User: What surface does this minibinder cover on its target, an AcrR family transcriptional regulator from Actinomycetes?

Target: MTERLSSREIARRAVRRQIETVAMELFLESGFDAVTIDRIAAEAGVSQRTFFRYFPTKEDVVVGDPMEFGTILRDLLEARPAGEPAAEAVRRALEGFAQLVEQNPAAPGISKVMFTIGTPGLRAKHIEKNTVWQELLLPDVLRRFGDVRDAELVARALIASGLAVFETALAYWAAHGGDLGDLLARAFEGQRLT

Starting binder: MKKYAKFLMKALNEGQIKSAPHIRDILKDIRNNLDWYDDVTEEDIEAFRDFLDELKKKHPDIFEDDDNGVSDLYSDVMDILDELEEDQ

Backbone model:
């Protein structure tokens, strides 16, 4: 970061992190399903209203707000050159997203991803996130196909497969560590061989 | 915090933490959490020390390799735990 954060932004990040830390301790102690937002808020020293300012749902504490990260990914895709082929644009956007998320101290660390993968109830929320992201990416990807036959079908297939590669790289990273952006790039390269 | 350390201990004992890149990422994660958490207890510190001791015990070759950065990160986390313990 080349710019210094305002005092308000520093305080907001501290409150968000406190809520996340408290919630994770409770999830690990009592199981994800047994922990209520009331309990998280009380332990974190915040009101329920304050909790909802940062996290729309309990699951978002671990998985993240699908719209927040989805709009970042959409913006990365929209920043790609207009004439770039759709497959390349999607791949590069996802690679850039992985690097940006890895560099963000507020982004989930490897332990949260390990926990998410091991918790079946959180997988369902992860799938819901994928649906939101696919809809956010569709307009730009569709534009790149133009008047190609079956453009919407092909665009949706491309987006879905790209996100599947990303999820695979994320799971591999949770299991083996390393550089998520590099793992994603290697996963895409491997697909081209088949 | 101690539940976080125990989660990591369970993952280690189940053979899920095996490689230098994975260990590096986990150590960075611990460092980041310890830097931001205000109410670290003696029980929390002990739980992290237990995990770190077992991690090193299970992966001596990784910790002996000077080129993977694991020993440096391990030392950083241990220094933070030492400082937190002094504040108790």
């Amino acid at each position: 970061m080349t710019e210094r954060l305002s005092s308000r932004e520093i305080a907001r990040r501290a409150v968000r992190r406190q809520i996340e830390t408290v919630a994770m301790e409770l999830f690990l102690e009592s199981g994800f399903d047994a922990v209520t937002i009331d309990r998280i808020a009380a332990e974190a020293g915040v009101s329920q209203r304050t909790f909802f300012r940062y996290f729309p749902t309990k699951e978002d504490v671990v998985v993240g707000d699908p719209m927040e990260f989805g709009t970042i990914l959409r913006d990365l895709l929209e920043a790609r050159p207009a004439g770039e082929p759709a497959a390349e644009a999607v791949r590069r956007a996802l690679e850039g997203f992985a690097q940006l998320v890895e560099q963000n101290p507020a982004a989930p660390g490897i332990s949260k991803v390990m926990f998410t993968i091991g918790t079946p109830g959180l997988r369902a929320k992860h799938i819901e996130k994928n649906t939101v992201w696919q809809e956010l990416l569709l307009p730009d990807v569709l534009r790149r196909f133009g008047d190609v036959r079956d453009a919407e079908l092909v665009a949706r297939a491309l987006i879905a497969s790209g996100l599947a590669v990303f999820e695979t790289a994320l799971a591999y990273w949770a299991a083996h560590g390393g550089d998520l952006g590099d793992l994603l790039a290697r996963a895409f390269e491997g697909q081209r061989l088949t | 915090m101690k539940k976080y350390a125990k989660f990591l201990m369970k993952a280690l004992n189940e053979g899920q933490i095996k490689s230098a890149p994975h260990i590096r990422d986990i150590l960075k994660d611990i460092r980041n959490n310890l830097d931001w958490y205000d109410d670290v207890t003696e029980e929390d510190i002990e739980a992290f020390r237990d995990f770190l001791d077992e991690l090193k015990k299970k992966h001596p070759d990784i910790f002996e390799d000077d080129d993977n950065g694991v020993s440096d990160l391990y030392s950083d986390v241990m220094d933070i735990l030492d400082e937190l313990e002094e504040d108790q």

Expert: The binder's first helix lies across target E25, L28 and E29 and reaches S111, M114 and F115. Its second helix covers target G109 to S111 and the helix end and loop from W173 to G178. The surface mixes hydrophobic side chains, acidic ones and exposed backbone. All structures and outcomes here come from a prediction model, so real binding may differ.

User: What happens with P21D/I26V? In the binder's second helix, P21 grazes target H176, G177 and G178, and I26 grazes I110.

Expert: Computed binding goes down. The model cannot place this design reliably, and such light original contacts do little to explain why. The starting design remains the baseline.

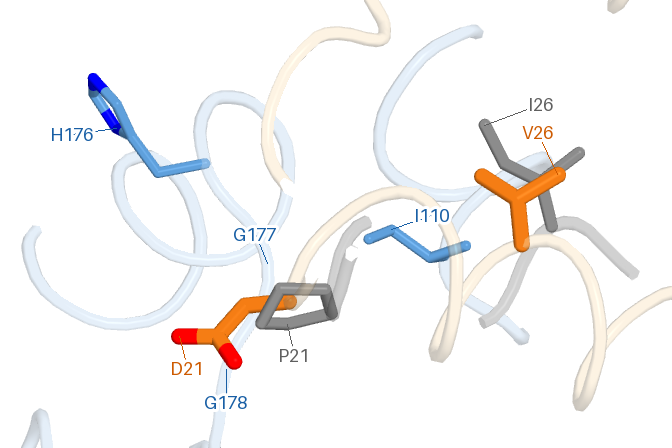
P21D/I26V near target I110 and H176 to G178, with old side chains in gray, new ones in orange and target residues in blue. Each close-up shows one of several predicted models, with close polar atoms joined by dashes; the description keeps to bonds found in a majority of the models.

User: And D25S/N33K? Binder D25 rests against target I110 and hydrogen bonds to W173 and the G178 backbone, while N33 only brushes R17 and T21.

Expert: This design is a better predicted binder and becomes the baseline. S25 keeps the I110 contact and the G178 bond but gives up W173, and K33 hydrogen bonds to target S111. Elsewhere, binder K3 gains a salt bridge to E29, L8 meets S111, and Y4 trades its S111 bond for contact with L28. A small hydroxyl seems sufficient at 25, and lysine's reach may help at 33, but the credit cannot be divided.

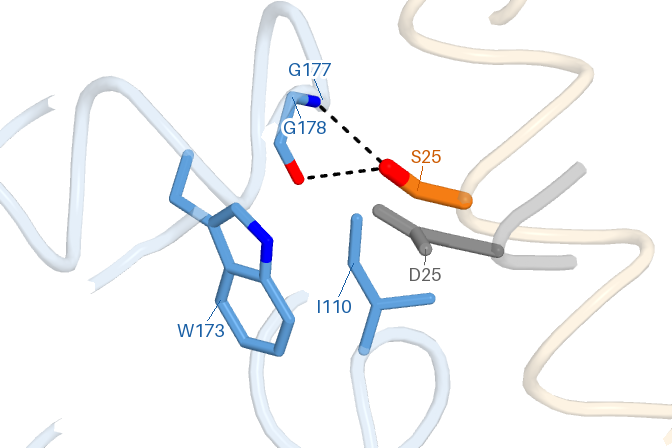
D25S beside target I110, W173, G177 and G178.

User: How about Y4F/H22R? Binder Y4 touches target L28 and S111. H22 nestles against A175, H176 and G177, hydrogen bonding to the backbones of A174 and A175, and to H176 through its own backbone.

Expert: Predicted affinity is much lower, and no dependable pose emerges. Histidine's compact ring can offer hydrogen bonds to backbone exposed at a helix end, and the long arginine may not reproduce that fit. Y4F could also contribute.

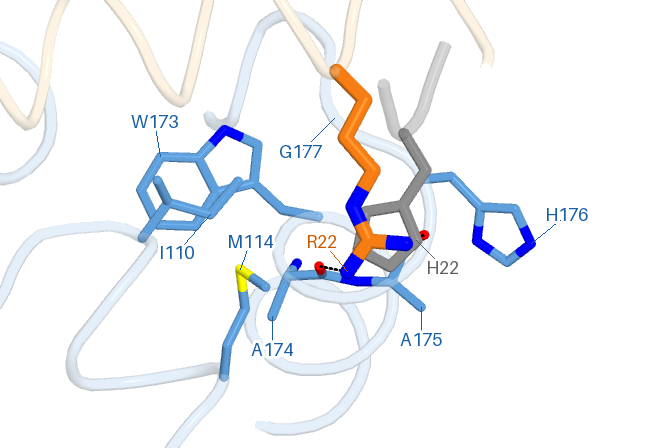
H22R with target I110, M114 and W173 to G177.

User: What about H22L/D29L? Binder H22 holds that same helix end, while D29 lies against target G109 and I110 and hydrogen bonds to both the backbone and side chain of S111.

Expert: Computed binding goes down sharply, and the binder's placement becomes uncertain. Leucine side chains cannot form hydrogen bonds, so the likely cost is leaving polar target groups without partners, at either site or both.

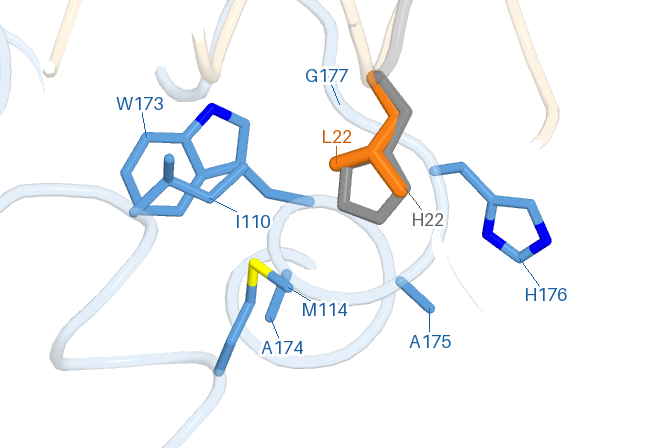
H22L, laid onto the baseline pose, near target M114 and W173 to G177.

User: What does Y4F/I17L do? Binder Y4 contacts target L28 and S111, and I17, in a loop, skims M114.

Expert: Predicted affinity is about the same, so the baseline stays. F4 sits against target M24, L28 and K112, L17 still skims M114, and binder L8 loses S111 and M114. The tyrosine hydroxyl appears dispensable, which points to H22R as the likelier problem in Y4F/H22R.

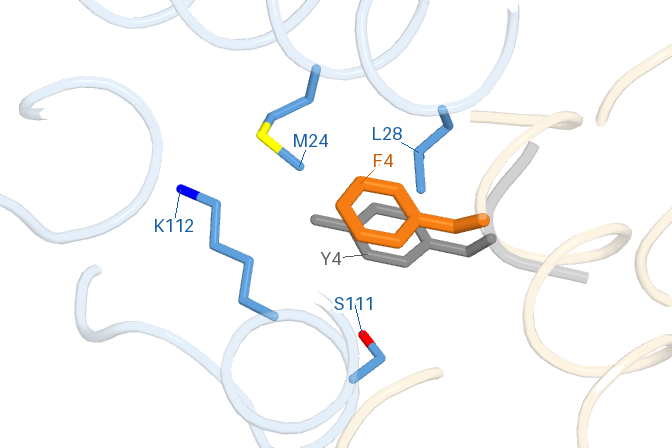
Y4F among target M24, L28, S111 and K112.

User: And Y4L/F7S? Besides Y4, this changes binder F7, whose ring lies among target L28, M114 and F115.

Expert: It is predicted to bind far worse. L4 only grazes S111, and S7 retains just L28. Binder L8 also loses M114, and W36 loses A106. Serine is probably too small and polar to cover the hydrophobic patch under F7, although this pair alone cannot separate the mutations.

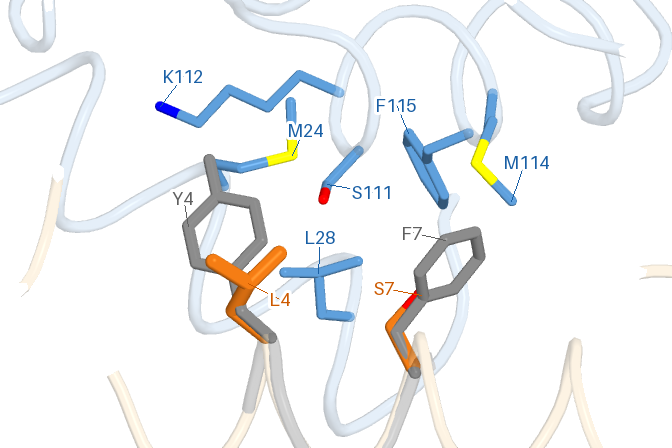
Y4L/F7S facing target M24, L28, S111, K112, M114 and F115.

User: How does Y4F/D29S fare? Binder Y4 touches target L28 and S111, and D29 is hydrogen bonded to S111.

Expert: This is a much poorer predicted binder, without a trustworthy pose. Since Y4F is tolerated alongside I17L, suspicion falls on D29S. A carboxylate can accept hydrogen bonds from a backbone amide and a hydroxyl together, which the shorter, neutral serine may not manage.

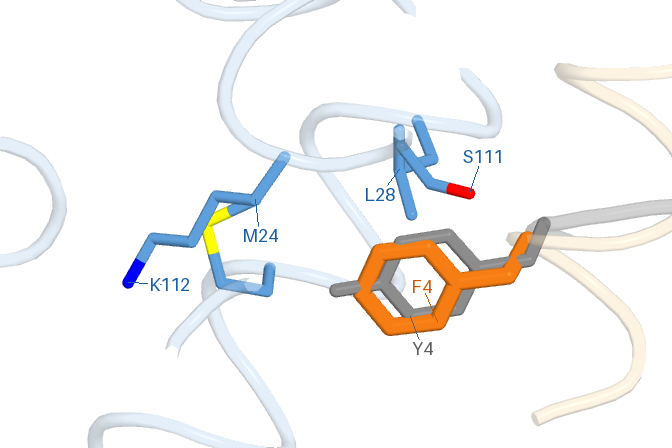
Y4F with target M24, L28, S111 and K112.

User: What about M1Y/K3I? Binder M1 brushes target E25, while K3 runs along E25, L28 and E29 and forms a salt bridge with E29.

Expert: Computed binding goes down. Y1 finds no lasting contact, and I3 touches M24, E25 and L28 without the salt bridge. The binder shifts too: F7 exchanges M114 for M24, Y4 leaves L28, and L8 leaves M114, while K10 reaches L28 and K33 bonds to the P105 backbone. Losing the charge pair with nothing to replace it may matter, as may the poorer coverage of M114.

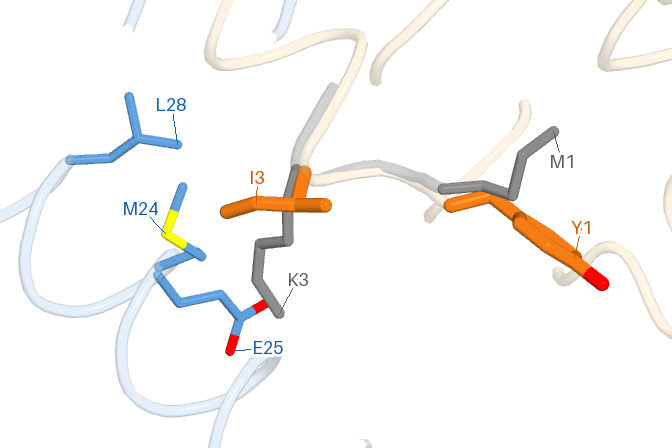
M1Y/K3I near target M24, E25 and L28, with the old binder laid onto the new pose.

User: And S19V/Y37M? Both are in binder loops, where S19 lightly touches target H176 and Y37 has no consistent contact.

Expert: Predicted affinity is far lower, and the model settles on no convincing arrangement. The contacts do not account for this. An effect on the binder's own loop shapes is possible.

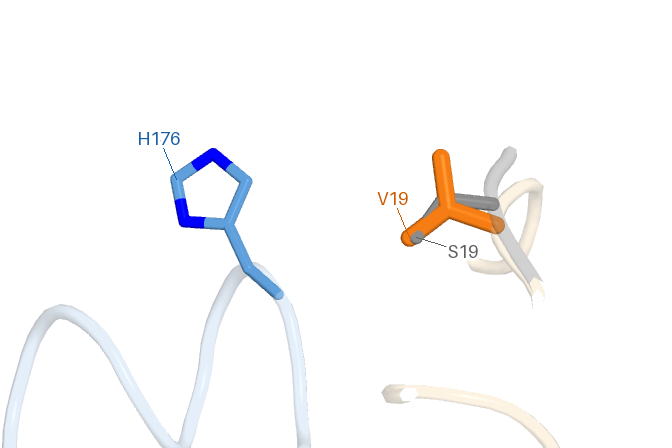
S19V beside target H176.

User: What happens with K3R/H22S? Binder K3 pairs with target E29, and H22 bonds to the backbone from A174 to H176.

Expert: The design is predicted to bind much worse, and its pose is unresolved. Arginine preserves the charge at 3, so H22S is the more natural suspect: serine is polar but probably too short to stand in for the ring. The extra bulk at 3 may also count.

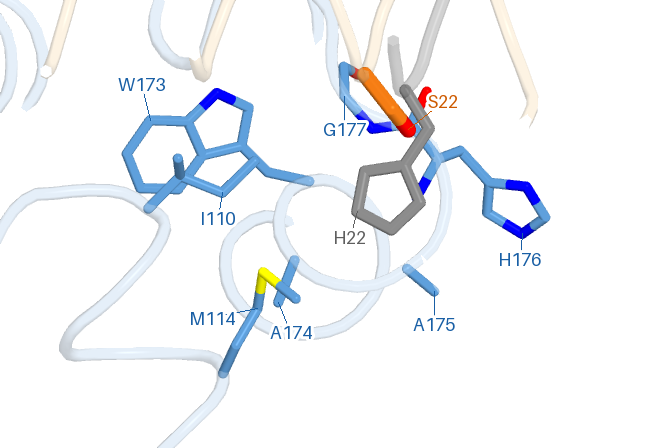
H22S with target I110, M114 and W173 to G177.

User: How about Q16I/K33N? Binder loop residue Q16 grazes target A175, and K33 hydrogen bonds to S111.

Expert: It is a poorer predicted binder. I16 merely brushes M114, and N33 has no stable target contact. The K3 salt bridge disappears, as do the L8 contacts with S111 and M114. This reversal at 33 supports a role for lysine, though Q16I clouds the comparison.

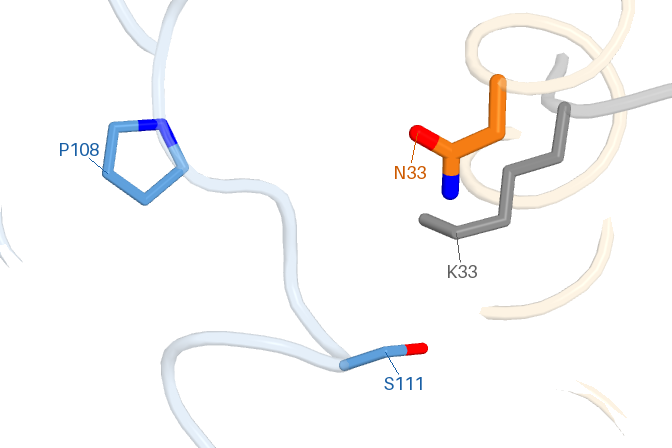
K33N near target P108 and S111.

User: And K3F/F7R? Binder K3 lies along target E25, L28 and E29, and F7 covers L28, M114 and F115.

Expert: Computed binding goes down steeply, with no reliable placement. The pair puts a charge on the hydrophobic patch and a bulky nonpolar ring beside the glutamates. Either mismatch could be responsible.

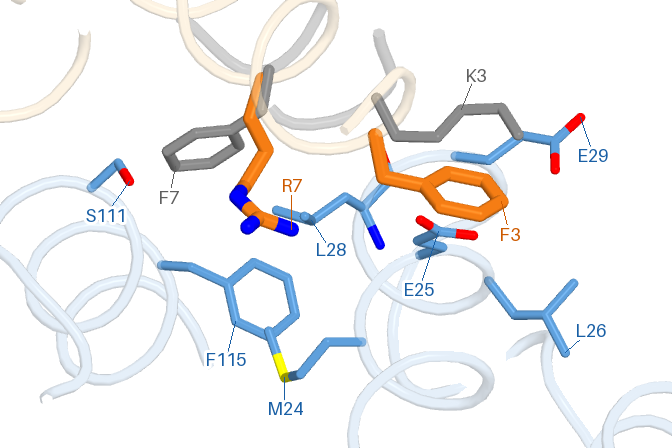
K3F/F7R, laid onto the baseline pose, near target E25, L28, E29 and F115.

User: What does F7Y/K33R do? Binder F7 occupies that hydrophobic patch, and K33 bonds to target S111.

Expert: Predicted affinity is lower. Y7 keeps L28 and F115 and adds a hydrogen bond to the F115 backbone, but loses M114. R33 only skims G109 and K112. Binder K3 also leaves L28, and L8 leaves S111 and M114. Keeping the ring and the charge is apparently not enough, perhaps because exact shape matters at one or both positions.

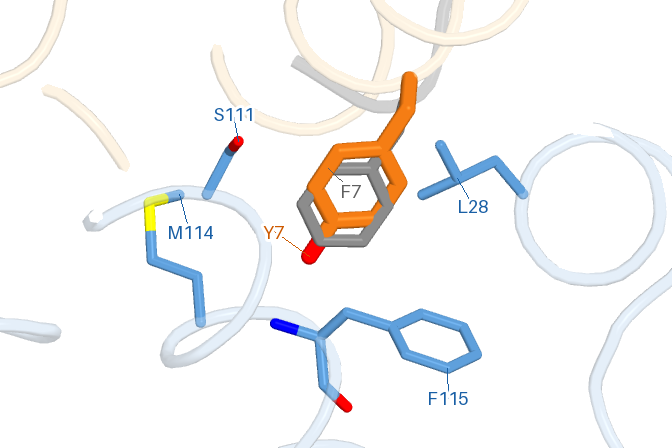
F7Y among target L28, S111, M114 and F115.

User: What about L8Q/H22Q? Binder L8 rests on target S111 and M114, and H22 sits against A175 to G177 with its bonds to the backbone.

Expert: It is predicted to bind far worse, and the model cannot locate it with any certainty. Glutamine can hydrogen bond but lacks histidine's rigid ring. Together with the arginine, leucine and serine designs, this suggests that 22 needs both shape and polarity, though each carries a second mutation.

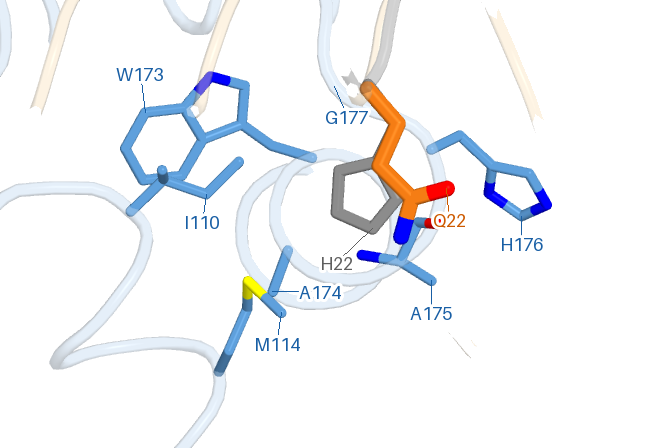
H22Q, laid onto the baseline pose, near target M114 and W173 to G177.

User: And K3G/Y4L? Binder K3 contacts target E25 and L28 and forms the E29 salt bridge, while Y4 touches L28 and S111.

Expert: Computed binding goes up substantially, and this design becomes the baseline. The backbones of binder G3 and K2 hydrogen bond to target E25, and binder K6 takes over the E29 salt bridge. L4 lightly touches E25, L28 and S111, while L8 loses S111 and M114. Smaller side chains may let the helix's first turn, with its free amide groups, approach E25, although neither mutation is isolated. The result also makes F7S the likelier culprit in Y4L/F7S.

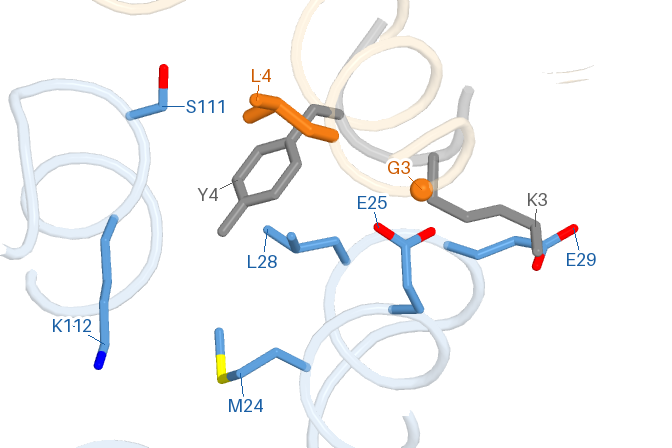
K3G/Y4L near target M24, E25, L28, E29, S111 and K112.

User: How does K10R/L84I fare? Neither binder K10, in the first helix, nor L84, in the fifth, keeps any regular contact with the target.

Expert: Predicted affinity is essentially unchanged, so the baseline stays. R10 hydrogen bonds to the backbones of target L28 and E29, binder L4 settles against S111, and I84 remains off the interface. The new bonds may do little more than replace bonds to water.

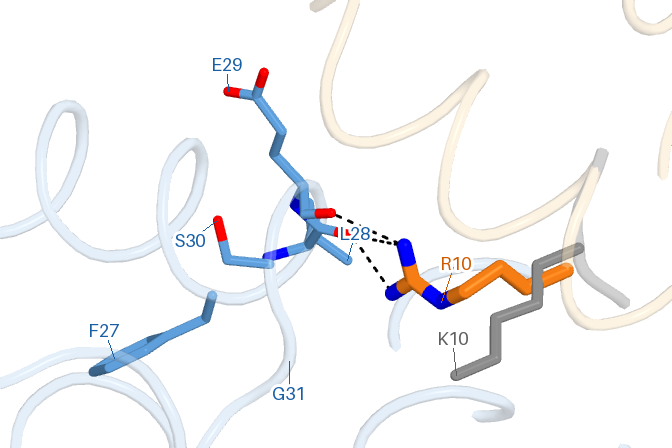
K10R beside target F27 to G31.

User: Which design comes out best overall, and what does this target want from a binder?

Expert: The best carries K3G/Y4L/D25S/N33K. It is predicted to bind far better than the start, and the model is confident of its interface.

Final binder: MKGLAKFLMKALNEGQIKSAPHIRSILKDIRNKLDWYDDVTEEDIEAFRDFLDELKKKHPDIFEDDDNGVSDLYSDVMDILDELEEDQ

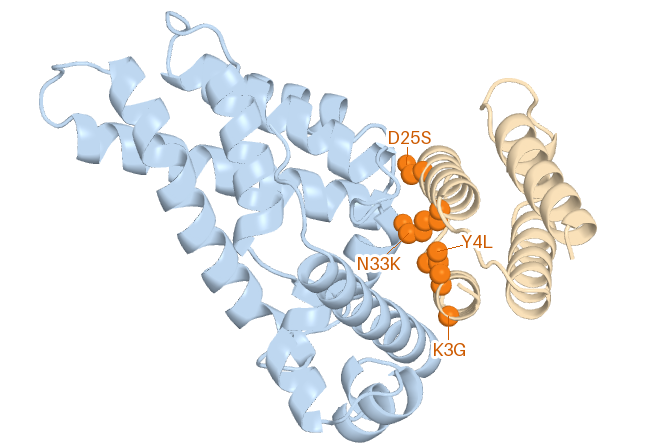
The whole final complex, with the target in pale blue, the binder in pale orange and side chains that differ from the start as orange spheres.

The predictions favor phenylalanine at binder 7 on target L28, M114 and F115, histidine at 22 against the backbone of A174 to H176, and aspartate at 29 bonded to S111. They also favor glycine at 3 with leucine at 4, where the binder's opening backbone meets E25 and K6 pairs with E29. Along the second helix, they prefer a small polar serine at 25 by I110 and G178, together with lysine at 33, which in this design bonds to the P108 backbone. I26 against M114 and W36 against P105 and A106 add hydrophobic cover.

Because the mutations come in pairs, these individual preferences are inferences. The predictions argue against small or charged residues at 7, replacing H22 or D29, bulky hydrophobic residues at 3, and assuming that an extra hydrogen bond at the rim will raise affinity.